Scientist: How does a nanobody grip a surface where greasy side chains lie among polar groups, charges and exposed backbone? That is the problem at this site on a bacterial colanic acid biosynthesis acetyltransferase.

The target is: MFGAKLPWRCQIAGSVRVYFPWALCVGKHVAISHGVVLYNLGGISIGSRVVISQDVYFCGGTHDYTNPTFPLVQMPIVIGDDVWIGAGAFIGPGVTVGQGAVVGARAVVTKDVLPWKVVAGNPASIIKDRLIPHPQNDLS

The starting nanobody is: EVQLVESGGGLVQAGGSLRLSCVASGIISGLDSAAWYRQPPGNERDWVATIFGDYTVYADSVKGRFTVSRDNAKNTLYLQMNSLEPEDTATYYCWDKDRRIWGQGTLVTVSS

Colleague: Every structure and outcome here is a computed prediction, with no laboratory measurement behind it.

Scientist: In the binder's CDR3 loop, W95 rests against target M75, P76 and G94. Is W95Y predicted to make the binder stickier?

Colleague: Yes, stickier, so it is carried forward. Y95 keeps only M75, and the binder shifts: its Y37 moves from target P76 to V73 and M75. The smaller ring may let the framework settle more favorably.

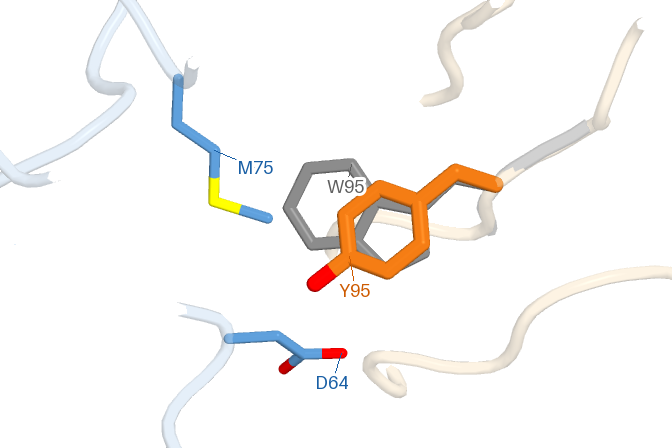
W95Y near target D64 and M75, with the old binder laid onto the new pose, the old side chain gray, the new orange and target residues blue. The close-ups each come from a single predicted structure, whose polar contacts are dashed; the text goes by what most predictions agree on, which may be fewer bonds.

Scientist: F52, in CDR2, lies against target T96, D112, V113 and L114. Is the F52L candidate predicted to bind more strongly?

Colleague: Yes, it appears to, and the mutation stays. L52 keeps all but V113, while binder K97 gains a hydrogen bond to target T96, and binder R100 one to the target's T110 backbone. Less bulk perhaps lets CDR3 close in.

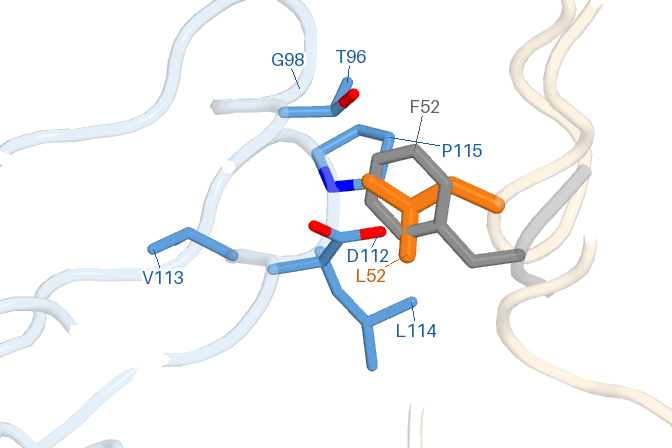
F52L beside target T96, D112, V113 and L114.

Scientist: Binder T50, also in CDR2, only grazes target T96 and D112. For predicted binding, is T50Q an upgrade or a downgrade?

Colleague: A downgrade. Q50 hydrogen-bonds to T96, but binder K97 loses its packing against target D112. The longer side chain may disturb its neighbors.

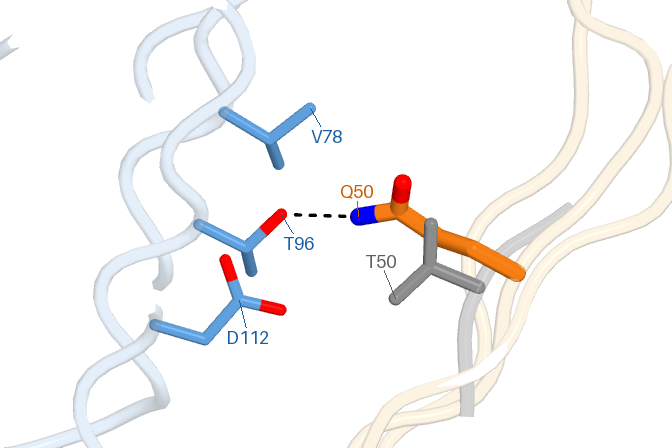
T50Q near target V78, T96 and D112.

Scientist: T50V keeps the shape of that lightly touching threonine. Tell me if it compromises modelled binding.

Colleague: Yes, it does. V50 meets target V78, but binder E44 and R45 lose their hydrogen bonds to target Q74. Swapping a hydroxyl for a methyl may tilt the framework away.

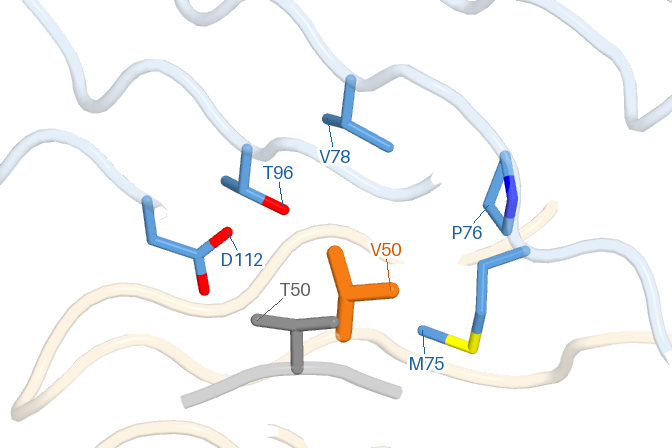
T50V with target V78, T96 and D112.

Scientist: Y55, in CDR2, covers target T96, G98, Q99 and P115. Is Y55L expected to make a better binder?

Colleague: No, a far worse one. L55 merely brushes T96 and G98, and the backbone hydrogen bond between binder R45 and target Q74 disappears. This patch seems to need a broad, flat ring.

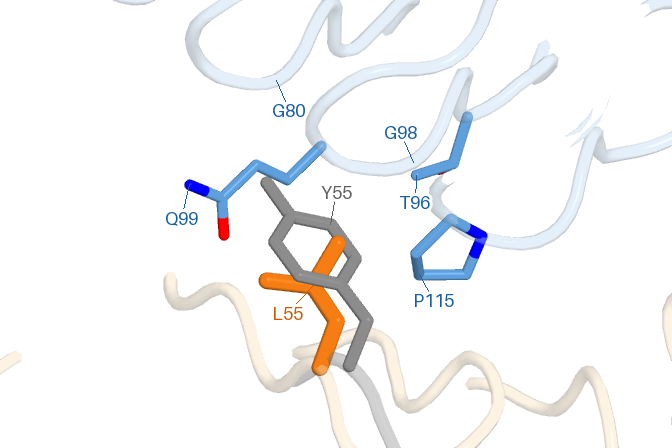
Y55L facing target T96, G98, Q99 and P115.

Scientist: Y55F removes just the hydroxyl over that patch. Is it computed to bind more poorly than the best design so far?

Colleague: No, equivalently, and tyrosine stays. F55 contacts target G80, T96 and G98, which suggests that the ring matters more than the hydroxyl.

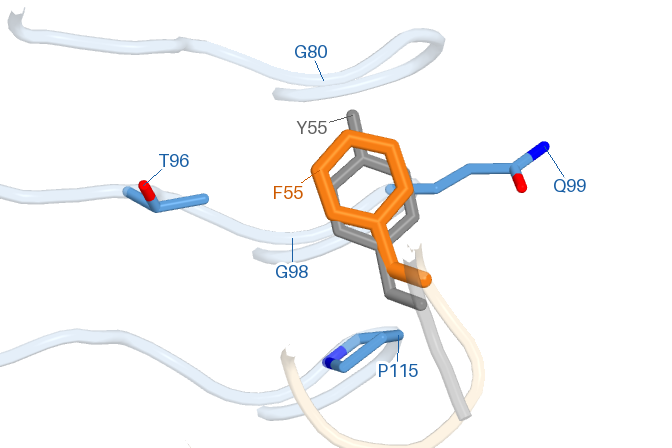
Y55F beside target G80, T96 and G98.

Scientist: S33, in CDR1, nestles against target D112 and hydrogen-bonds to it. Is S33G predicted to make the binder stickier?

Colleague: No, less sticky. Glycine makes no lasting contact, and binder K97 loses its hydrogen bond to target T96. The serine hydroxyl probably steadies this polar cluster by holding the carboxylate.

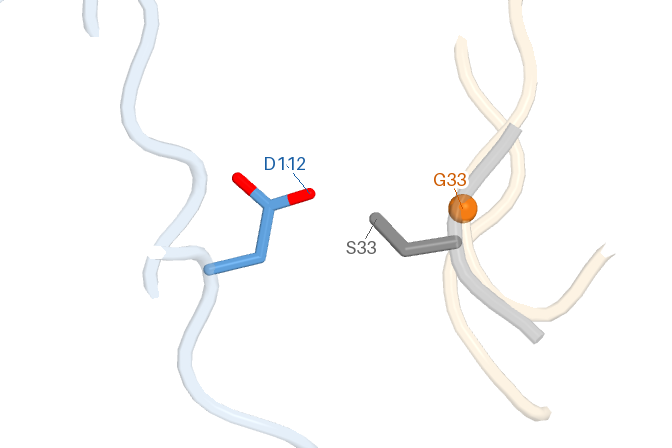
S33G opposite target D112.

Scientist: R100, in CDR3, hydrogen-bonds to target Y65 and the T110 backbone. Is the R100A candidate predicted to bind more strongly?

Colleague: No, it appears comparable, and arginine stays. A100 only skims target T66. The lost bonds may be worth little because water can replace them.

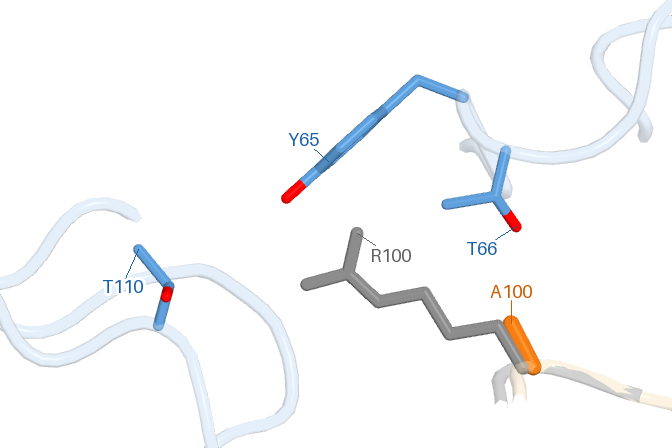
R100A near target Y65, T66 and T110.

Scientist: V57, in CDR2, sits against target V78. Is V57L a predicted upgrade or downgrade?

Colleague: A downgrade. L57 contacts target G98 instead, and the pose shifts. Binder S33 lets go of target D112, and although binder K63 gains a salt bridge with target D81, binder D60 brings a like charge close to it. The extra length may push the interface out of register.

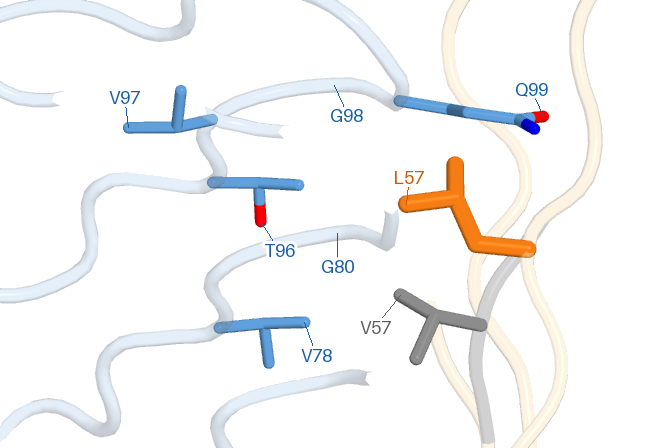
V57L with target V78 and G98.

Scientist: Binder D98, in CDR3, hardly reaches target K111. Tell me if D98A compromises binding.

Colleague: No, predicted binding is intact, though the mutation isn't kept. A98 is just as marginal, so these opposite charges probably contribute little.

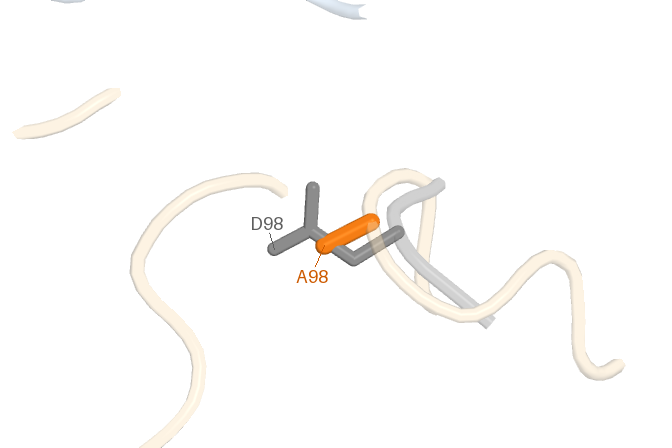
D98A, with no target residue close enough to draw.

Scientist: Binder Y95 leans on target M75. Is Y95I expected to make a better binder?

Colleague: No, a worse one. I95 has no steady partner, binder Y37 and R45 lose target V73, and R45 loses its backbone bond to target Q74. Tyrosine may offer reach that isoleucine lacks, without tryptophan's bulk.

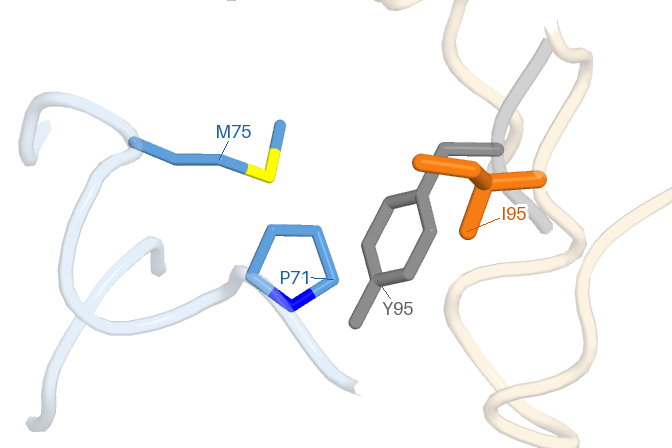
Y95I near target P71 and M75.

Scientist: S33N puts an amide where the binder's serine bonds to target D112. Is this candidate a poorer binder than the best design so far?

Colleague: Yes, it is predicted to be poorer. N33 keeps both the bond and the packing, while binder R100 loses its bond to target T110. Since R100A is tolerated, the contacts don't really explain this result.

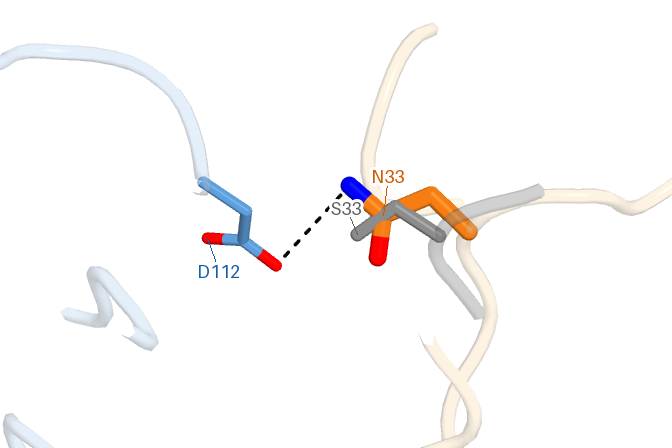
S33N beside target D112.

Scientist: Y55W enlarges the binder's ring over target T96, G98, Q99 and P115. Does that make it stickier?

Colleague: Yes, stickier in the prediction, and it is carried forward. W55 keeps all four contacts and adds target G80. The wider ring plausibly covers more of the backbone that the glycines leave exposed.

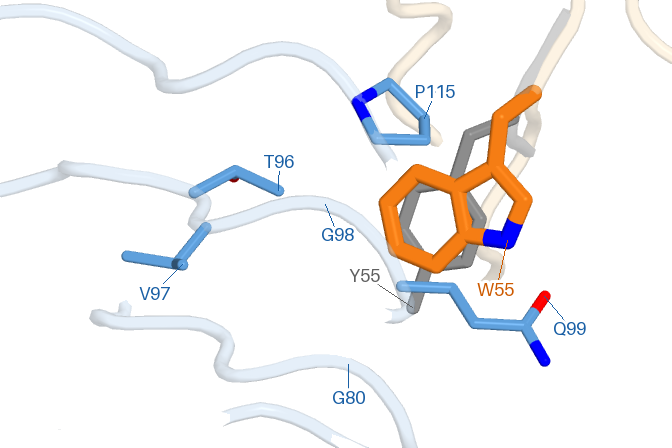
Y55W facing target G80, T96, G98, Q99 and P115.

Scientist: K97, in CDR3, hydrogen-bonds to target T96 and the G94 backbone, and forms a salt bridge with target D112. Is the K97Y candidate predicted to bind more strongly?

Colleague: No, far more weakly. No reliable pose emerges, so its contacts can't be described. The likely cause is that tyrosine cannot replace a charged amino group serving three partners.

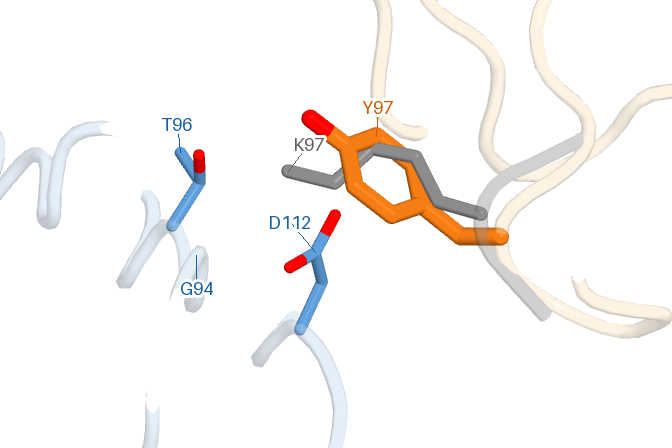
K97Y laid onto the earlier design's pose, near target G94, T96 and D112.

Scientist: Binder T50 now rests on target T96. For modelled binding, is T50Y an upgrade or a downgrade?

Colleague: A large downgrade. Y50 contacts target V78 and T96, while binder R100 loses its bond to target T110. Those changes hardly explain so large a drop, but alongside glutamine and valine, the result suggests a position suited to something both small and polar.

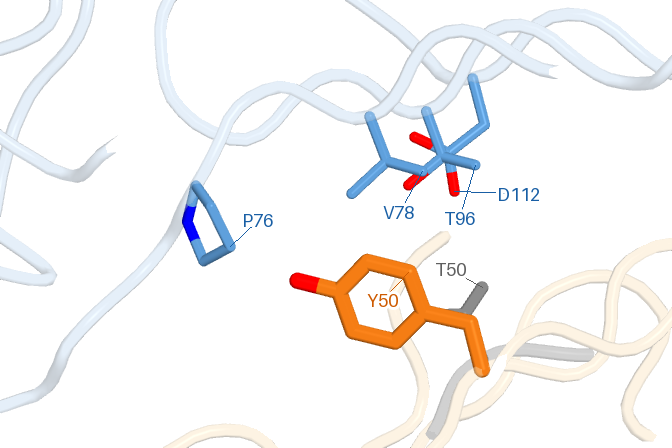
T50Y among target P76, V78, T96 and D112.

Scientist: G53, in CDR2, just brushes target L114. Tell me if G53Y compromises binding.

Colleague: Yes, predicted binding suffers. Y53 lies against L114, but binder K97 loses its hydrogen bond to target T96. The loop may need glycine's flexibility or small size.

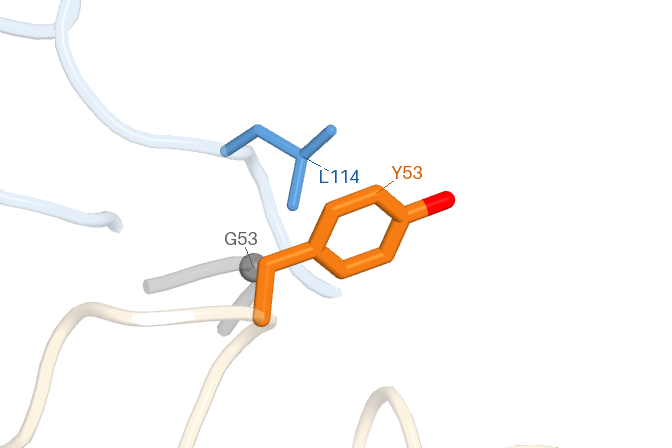
G53Y beside target L114.

Scientist: Which design comes out best overall?

Colleague: The one carrying W95Y, F52L and Y55W. It is predicted to bind far better than the start, with a confidently modelled interface.

Its sequence is: EVQLVESGGGLVQAGGSLRLSCVASGIISGLDSAAWYRQPPGNERDWVATILGDWTVYADSVKGRFTVSRDNAKNTLYLQMNSLEPEDTATYYCYDKDRRIWGQGTLVTVSS

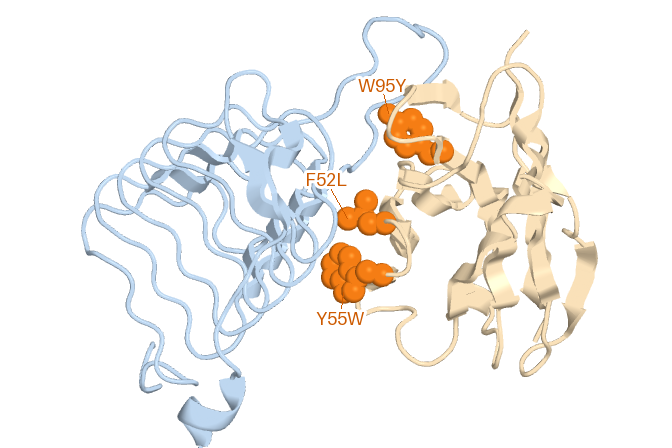
The whole final complex, with the target pale blue, the binder pale orange and the side chains changed by W95Y, F52L and Y55W as orange spheres.

Scientist: So what does this target want from a binder?

Colleague: The predictions favor a polar anchor with well-fitted packing around it. The anchor is binder K97, engaging target G94, T96 and D112, supported by the small hydroxyl of binder S33. Binder position 55 needs an aromatic ring, preferably tryptophan, over the patch around target G98. Moderate size suits the other packing positions: binder L52 against target T96 and D112, binder V57 against target V78, and binder Y95 against target M75. The framework also takes part, with its Y37, E44, R45, W47 and W102 lining the target from V73 to V78.

The binder's D98 and R100 each seem dispensable. The predictions argue against replacing its K97 or T50, removing the ring at 55 or 95, and adding bulk at 33, 53 or 57. A new contact is often a poor trade when it costs an existing hydrogen bond to target Q74, T96 or D112.